# Reading a nanobody interface with a Microvirga DUF465 protein

The target, a DUF465 domain-containing protein from Microvirga: MPKTSNYAYGAYSPELYSVVRETLHRLGDLDYHYAAELGQVETSLSDEEIKKHIKERILAAHQKLRQPYIELLTALRLKHGL

The starting nanobody (VHH): EVQLVESGGRLVRTGGSLRLSCAASGFTSSIGVRGWFRQAPGKEREVVAAILWGHGAKWHADFVKGRFTISRDNAKNTVYLQMNSLKPEDTAVYYCAAARGYDFRNSGNYDYWGQGTQVTVSS

In silico complex, binder last:
């Protein structure tokens, strides 16, 4: 955990750091599963055109799943000077 | 084990619409793909659409693009096939299928199959 003396006065609580930590863990899990699914598609599908299209759709969906977490981190950064 | 139950097949007129459902029960955490297949009398079973369960990426056969849409409801562990602009050529038994592997066009990749639901499109 970062020390409170390294931040502007006020604001940071154990609850805030817990939310940030959980959000980062969720993002990490999403990214891990994304890489795993891409690997499965790469090794299972033989048609290169279909493989390319499916990978593009997986990327787009992955970005959408990440977006709420990115927005939460951005809001916390702006509100708390992170 | 995994069980798949299709529903929604019926008689419909050319140009009509129909939604098929496939509810899954049992332990489904290892399933990576759900697909819809169809088989008309005297023809080989063919893939219609598939959805990859991880990120929900969808694929549709060219002969149904723009007319059919696969979708899912994760909470109900259910996949759907929305069928619009139906043609007599769409008459077939429609099967829901599930696979651990990602080779979704290959019927041999699918480990679990439903009993099928009849779709009949009249002129």
């Amino acid at each position: 955990m970062p020390k409170t003396s390294n931040y502007a006065y006020g604001a940071y609580s154990p609850e805030l750091y817990s939310v940030v930590r959980e959000t980062l863990h969720r993002l990490g899990d999403l990214d891990y599963h994304y890489a795993a699914e891409l690997g499965q598609v790469e090794t299972s599908l033989s048609d290169e055109e279909i493989k390319k299209h499916i990978k593009e759709r997986i990327l787009a969906a992955h970005q959408k799943l990440r977006q709420p977490y990115i927005e939460l981190l951005t809001a916390l950064r702006l509100k708390h000077g992170l | 084990e995994v069980q798949l139950v299709e529903s929604g097949g019926r008689l419909v007129r050319t140009g009509g619409s129909l939604r098929l459902s496939c509810a899954a029960s049992g332990f489904t955490s290892s399933i990576g793909v759900r697909g819809w297949f169809r088989q008309a009398p005297g023809k080989e079973r063919e893939v219609v659409a598939a959805i990859l369960w991880g990120h929900g990426a969808k694929w549709h056969a060219d002969f149904v693009k723009g007319r059919f849409t696969i979708s899912r409801d994760n909470a109900k562990n259910t996949v759907y096939l929305q069928m619009n602009s139906l043609k007599p050529e769409d008459t077939a038994v429609y099967y829901c299928a599930a696979a651990r592997g990602y080779d979704f066009r290959n019927s041999g990749n699918y480990d679990y199959w439903g009993q099928g639901t009849q779709v009949t499109v009249s002129s």

The site is mostly helical, running from target Y34, E37, Q40, V41 and S44 through loop residue L45 to I50, H53, I54, R57, I58 and A61. The binder meets it with its CDR2 and CDR3 loops. Numbering is sequential along each chain and follows no antibody scheme.

All structures and binding outcomes here come from computation, not measurement. Each mutant is made from, and compared with, the template: the best binder up to that point.

## CDR3 and target residues E37 to I54

What do G54A and F104M do together? Binder G54, in CDR2, grazes target E37, while F104, in CDR3, rests against target L45, I50 and I54. The mutant ranks far worse, and no reliable bound structure emerges. Either crowding at position 54 or loss of the aromatic ring could be responsible.

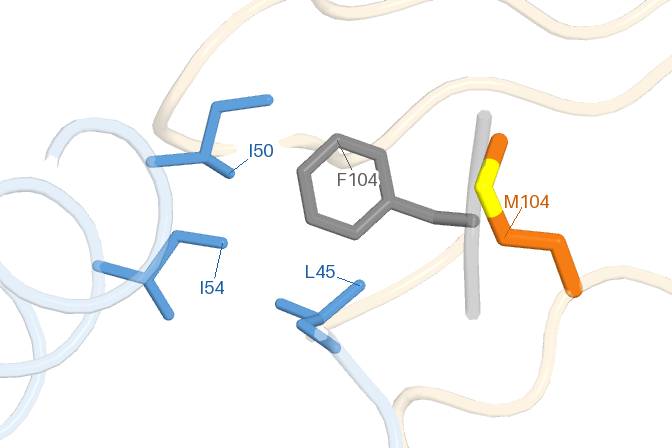
F104M beside target L45, I50 and I54, with the old side chain gray, the new one orange and target residues blue. Throughout, dashed lines are the polar contacts of just the one model drawn; the discussion ignores those that don't recur across predictions.

How does R105I fare? The binder's arginine forms a salt bridge with target D47 and lies against I50. Predicted binding is stronger, and R105I enters the template. Isoleucine gives up the salt bridge but keeps the I50 contact, suggesting that a nonpolar side chain is enough here. Elsewhere, target E37 gains packing from binder L52 and a backbone hydrogen bond from G54, while binder H55 loses its hydrogen bond to target H62 and binder Y102 leaves target V41.

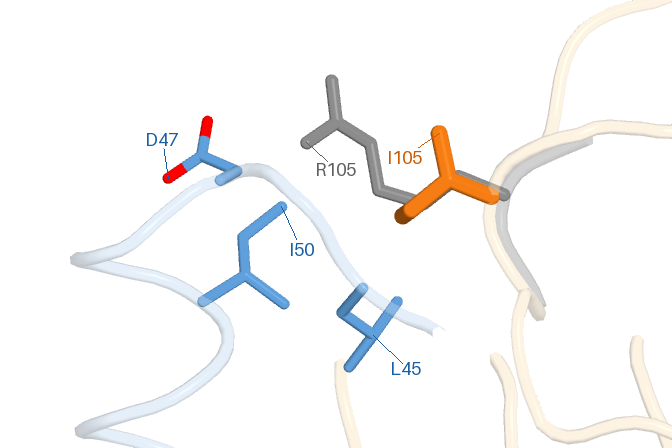
R105I with target L45, D47 and I50.

What happens with Y102F? In the template, this CDR3 tyrosine lies against target E37 and Q40 and hydrogen-bonds to E37. Predicted affinity falls sharply, and the binder cannot be placed with confidence. Phenylalanine lacks only the hydroxyl, so that group probably matters beside these polar target residues.

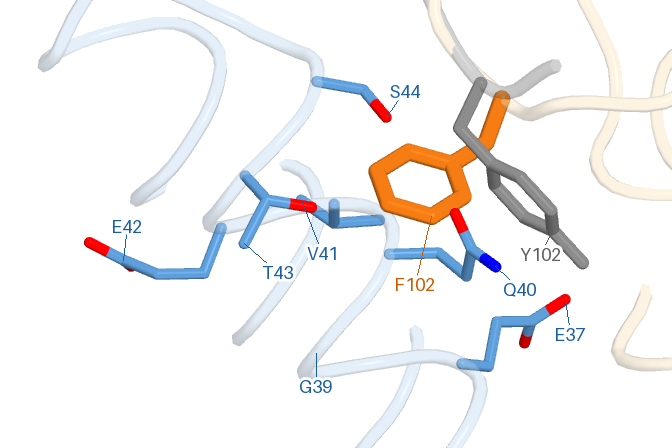
Y102F overlaid on the template's pose, near target E37, Q40, V41 and S44.

Does F104L change the prediction? The binder's ring sits in the hydrophobic patch of target L45, I50 and I54. This mutant is predicted to bind more weakly and has no dependable bound structure. Leucine is also nonpolar, but it may cover the patch less fully than a flat ring does.

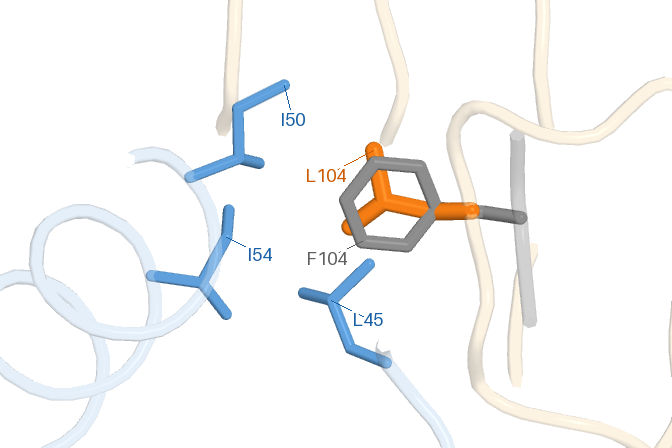
F104L against target L45, I50 and I54.

## CDR2 and the target helices

What follows from pairing W59S with D103R? Binder W59 leans on target I50, and D103, in CDR3, brushes target S44 and L45. Predicted binding is much weaker, with no trustworthy placement. Losing a large nonpolar surface could explain this, as could reversing a charge at the edge of the site.

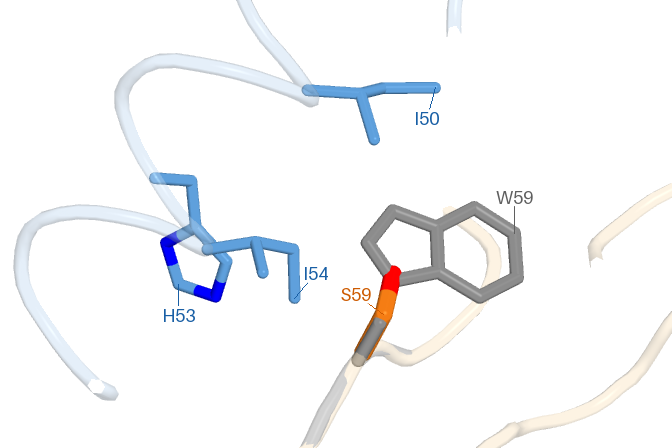
W59S superimposed on the template's pose, with target I50, H53 and I54.

What is the effect of H55G? Binder H55 touches target Y34, E37, I58, A61 and H62, and hydrogen-bonds to E37 through both backbone and side chain. The mutant ranks far worse, and its position on the target is uncertain. Glycine offers neither side-chain packing nor a side-chain hydrogen bond, and it may also loosen the loop.

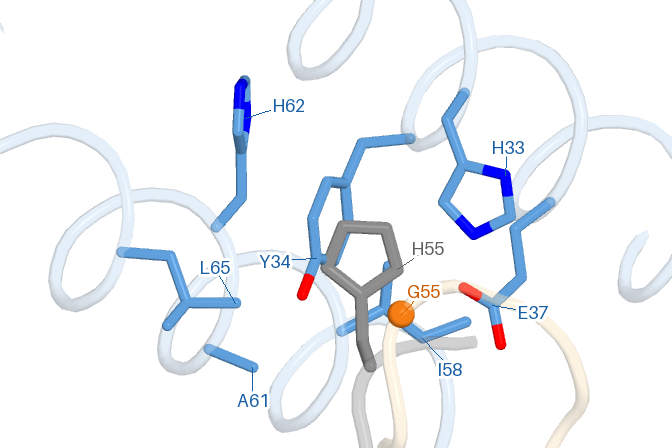
H55G among target Y34, E37, I58, A61 and H62.

Where does K58T rank? In the template, this CDR2 lysine only skims target H53, I54 and R57. The mutant ranks better, and K58T is carried forward. T58 makes backbone hydrogen bonds to target H53 and R57, and its side chain also bonds to R57. These bonds probably help, as may removing a positive charge beside the target's arginine.

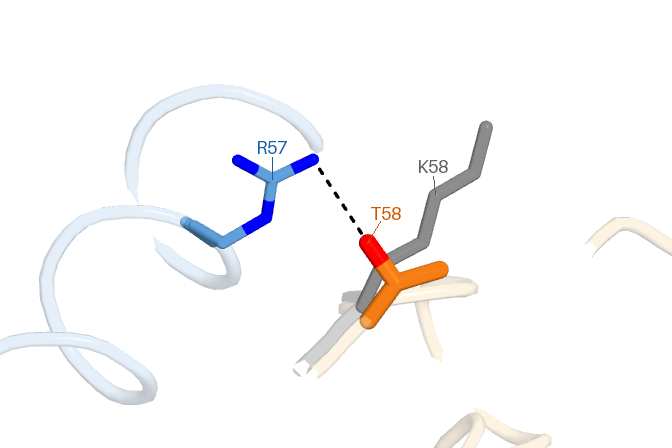
K58T next to target R57.

## Around target E37 and Q40

How do T58L and Y102S behave together? Binder T58 hydrogen-bonds to target H53 and R57, while Y102 now rests on target E37 and Q40 without its earlier hydrogen bond. Predicted affinity falls steeply, and no convincing complex results. One edit removes a hydroxyl and the other a ring, and their effects cannot be separated.

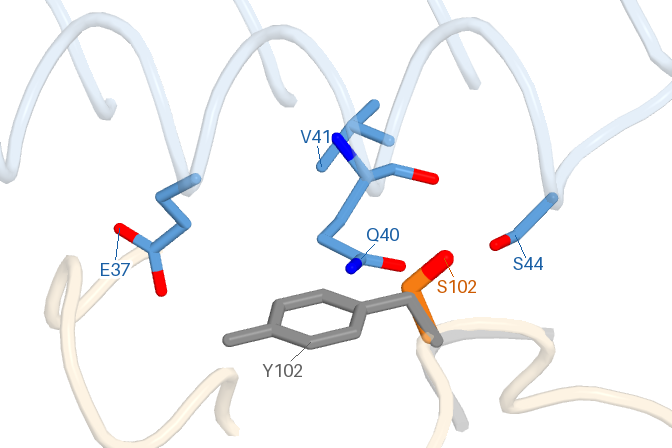
Y102S laid over the template's pose, with target E37, Q40, V41 and S44.

What about Y102L alone? It replaces the binder ring lying on target E37 and Q40 with a branched hydrocarbon. The edit is expected to reduce affinity greatly, and it leaves the binding geometry unresolved. Leucine has neither a flat face nor a polar tip, so it probably suits this polar surface poorly.

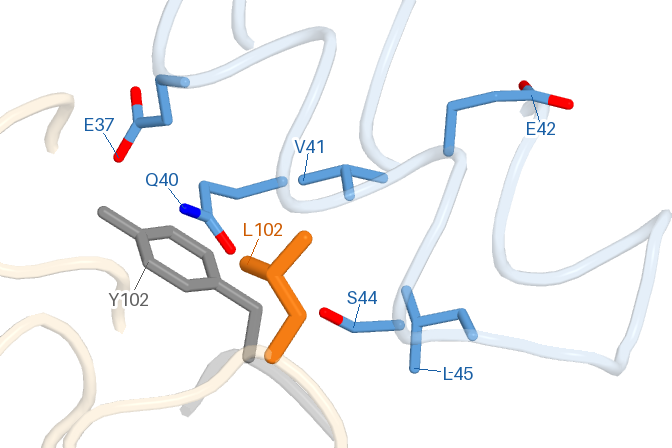
Y102L on the template's pose, beside target E37, Q40, V41 and S44.

And Y102N? Here a small amide replaces the binder tyrosine that meets target E37 and Q40. Predicted binding is far weaker, without a reliable structure to inspect. Asparagine can form hydrogen bonds, so polarity alone seems insufficient, and reach and shape may count too.

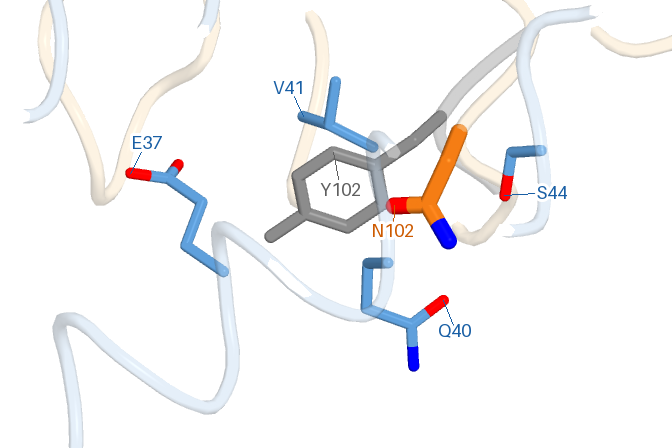
Y102N mapped onto the template's pose, near target E37, Q40, V41 and S44.

What does G54N do? Binder G54 makes a backbone hydrogen bond to target E37. The mutant ranks worse. N54 only grazes E37, and backbone bonds from binder H55 to target E37 and from binder T58 to target R57 also disappear. Binder L52 gains contact with target I54 and I58, and binder A57 with I58. A side chain here appears to shift CDR2, at a cost that the added packing does not repay.

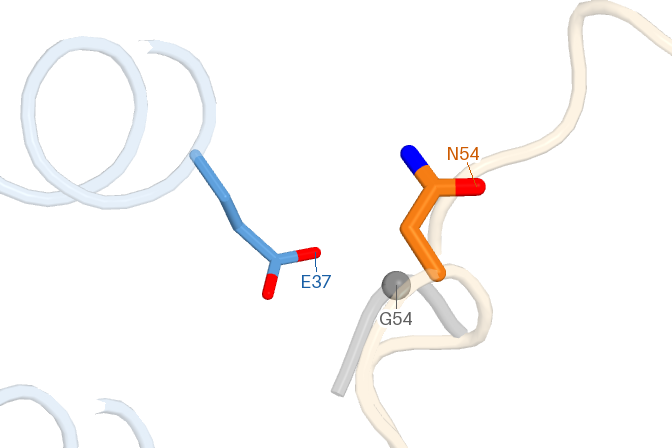
G54N beside target E37.

## The hydrophobic patch and its polar border

How does F104W compare? Binder F104 nestles among target L45, I50 and I54. The mutant is predicted to bind much more weakly and finds no well-defined position. Tryptophan is aromatic but may be too bulky, which, alongside the leucine result, suggests a patch selective for size and shape.

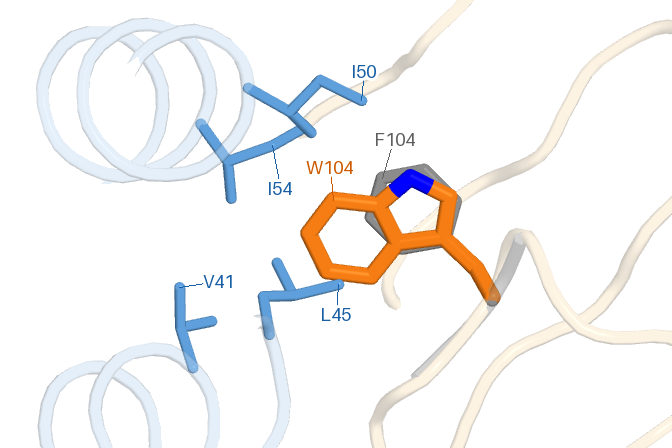
F104W overlaid on the template's pose, with target V41, L45, I50 and I54.

What comes of combining Y102F and D103E? Binder Y102 contacts target E37 and Q40, and D103 lightly touches target S44 and L45. Predicted affinity falls a long way, and the complex is uncertain. Since Y102F alone has a similar effect on an earlier template, the missing hydroxyl may be explanation enough. The effect of the longer acid is unknown.

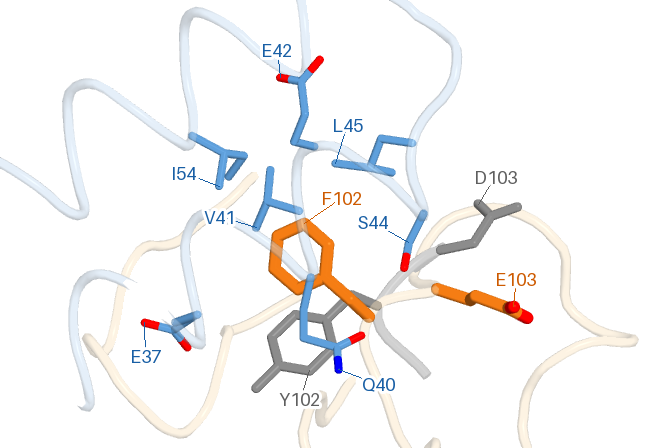
Y102F and D103E on the template's pose, near target E37, Q40, S44 and L45.

Where does Y102T land? A short, branched alcohol takes the place of the binder ring against target E37 and Q40. It ranks far worse, with no credible bound arrangement. A hydroxyl held so close to the backbone apparently cannot stand in for tyrosine's.

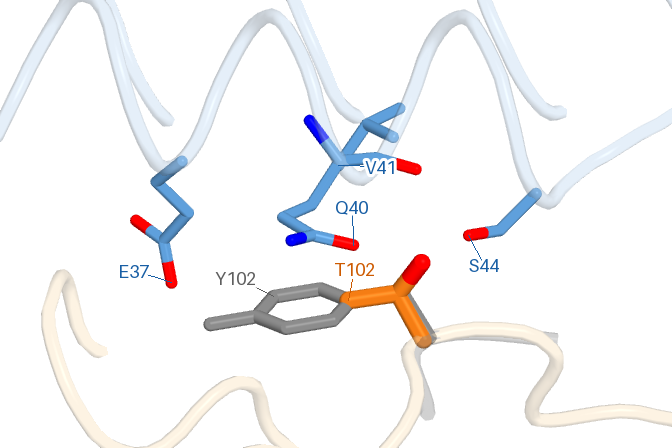
Y102T superimposed on the template's pose, with target E37, Q40, V41 and S44.

What happens when L52H accompanies F104M? Binder L52 lies against target E37, and F104 covers target L45, I50 and I54. The pair is expected to reduce affinity substantially and yields no dependable structure. Both mutants containing F104M fare poorly, which fits a preference for phenylalanine, but neither isolates that edit.

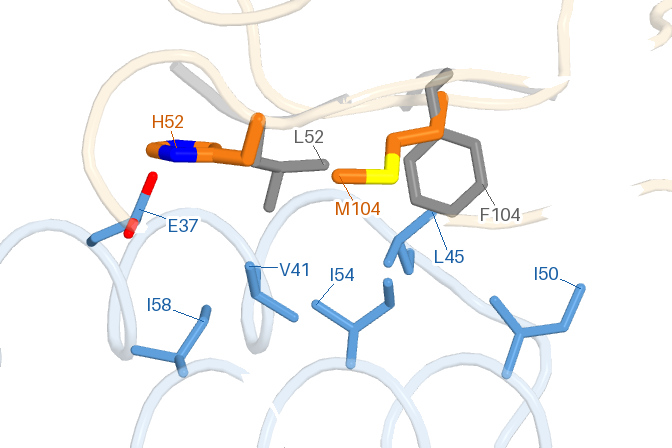
L52H and F104M laid over the template's pose, with target E37, L45, I50 and I54.

## The helix from target Y34 to S44

What do H55S and S107E do together? Binder H55 hydrogen-bonds to target E37 and also touches Y34, I58, A61 and H62, while binder S107, in CDR3, has no lasting target contact. Predicted affinity rises, and both edits join the template.

S55 keeps the backbone and side-chain bonds to target E37 and still meets Y34 and I58. Binder L52 gains target I54 and I58, binder A57 gains I58, and binder Y102 loses its packing on target E37. The smaller serine may let CDR2 settle closer. E107 makes no steady contact either, but an indirect contribution remains possible, so neither edit can take sole credit.

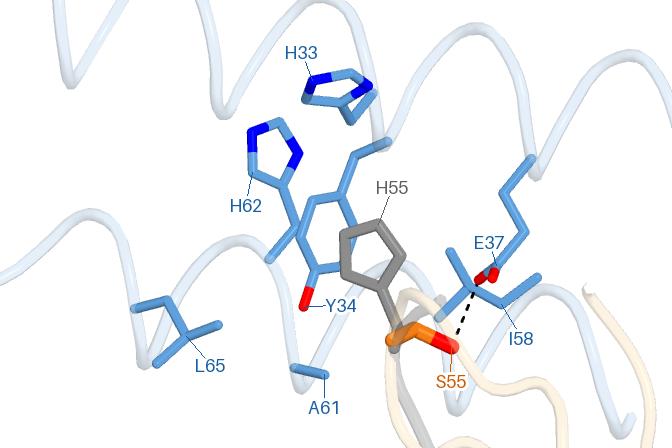
H55S among target Y34, E37, I58, A61 and H62.

How does S55G fare? The binder's serine touches target Y34 and I58 and hydrogen-bonds to E37. Predicted binding is far weaker. Glycine retains only the backbone bond to E37. Binder T58 and W59 lose their respective backbone bond and packing with target H53, although T58 bonds to target R57 and Y102 regains target E37. As with H55G, the likely cost is losing a side chain that both packs and hydrogen-bonds.

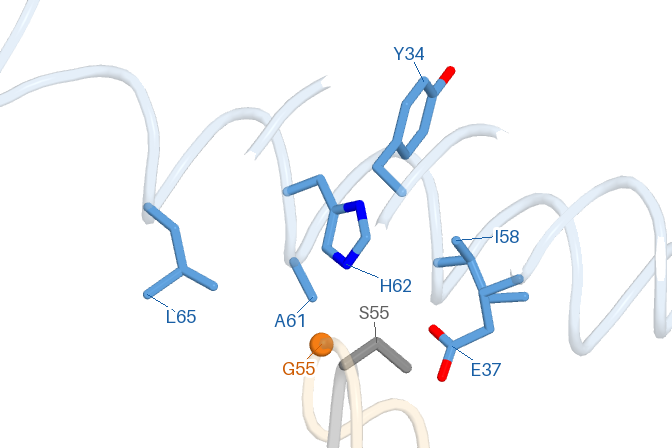
S55G with target Y34, E37 and I58.

What does Y102T do on this template? Binder Y102 now rests only on target Q40. The mutant ranks worse. T102 touches target Q40 and V41, hydrogen-bonds to their backbones and bonds to S44. Binder D103 gains target L45, while binder T58 gains a bond to target R57 and loses its backbone bond to H53. The contacts do not readily explain the result: more hydrogen bonds need not mean stronger predicted binding.

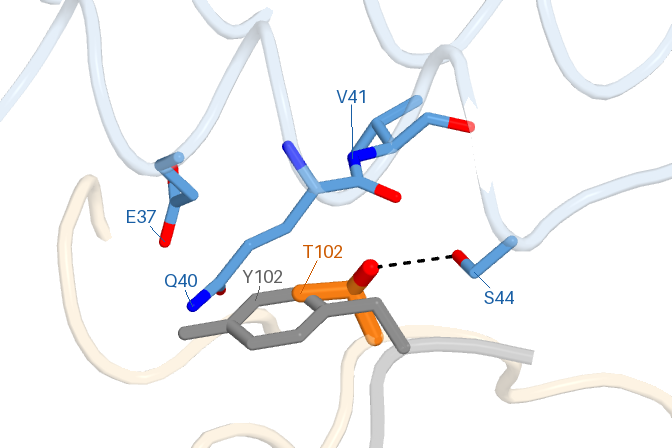
Y102T beside target E37, Q40, V41 and S44.

## The whole interface

The best design carries H55S, K58T, R105I and S107E. It ranks far better than the start, and its interface is predicted with moderate confidence.

Its sequence: EVQLVESGGRLVRTGGSLRLSCAASGFTSSIGVRGWFRQAPGKEREVVAAILWGSGATWHADFVKGRFTISRDNAKNTVYLQMNSLKPEDTAVYYCAAARGYDFINEGNYDYWGQGTQVTVSS

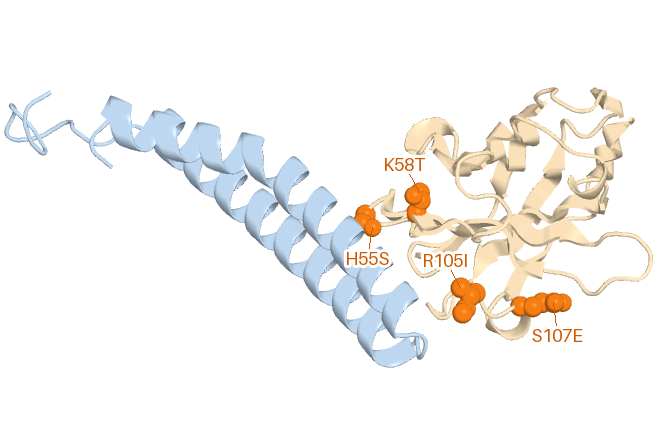
The final complex, with the target pale blue, the binder pale orange and side chains that differ from the start as orange spheres.

In the binder's CDR2, the predictions favor hydrogen bonds to target E37, surrounded by nonpolar packing. That means glycine at 54 and a side chain at 55 that can both pack and hydrogen-bond, such as serine. Threonine is preferred to lysine at 58, beside target H53 and R57. Binder L52 and A57 cover target I54 and I58, and binder W59 meets target I50 and H53, though no single edit tests these three.

In CDR3, the predictions favor tyrosine at 102 beside target Q40, phenylalanine at 104 on target L45, I50 and I54, and isoleucine over arginine at 105 against target I50. They argue against asparagine at 54, glycine at 55, leucine or tryptophan at 104, and every replacement tried for Y102, even one that removes only its hydroxyl.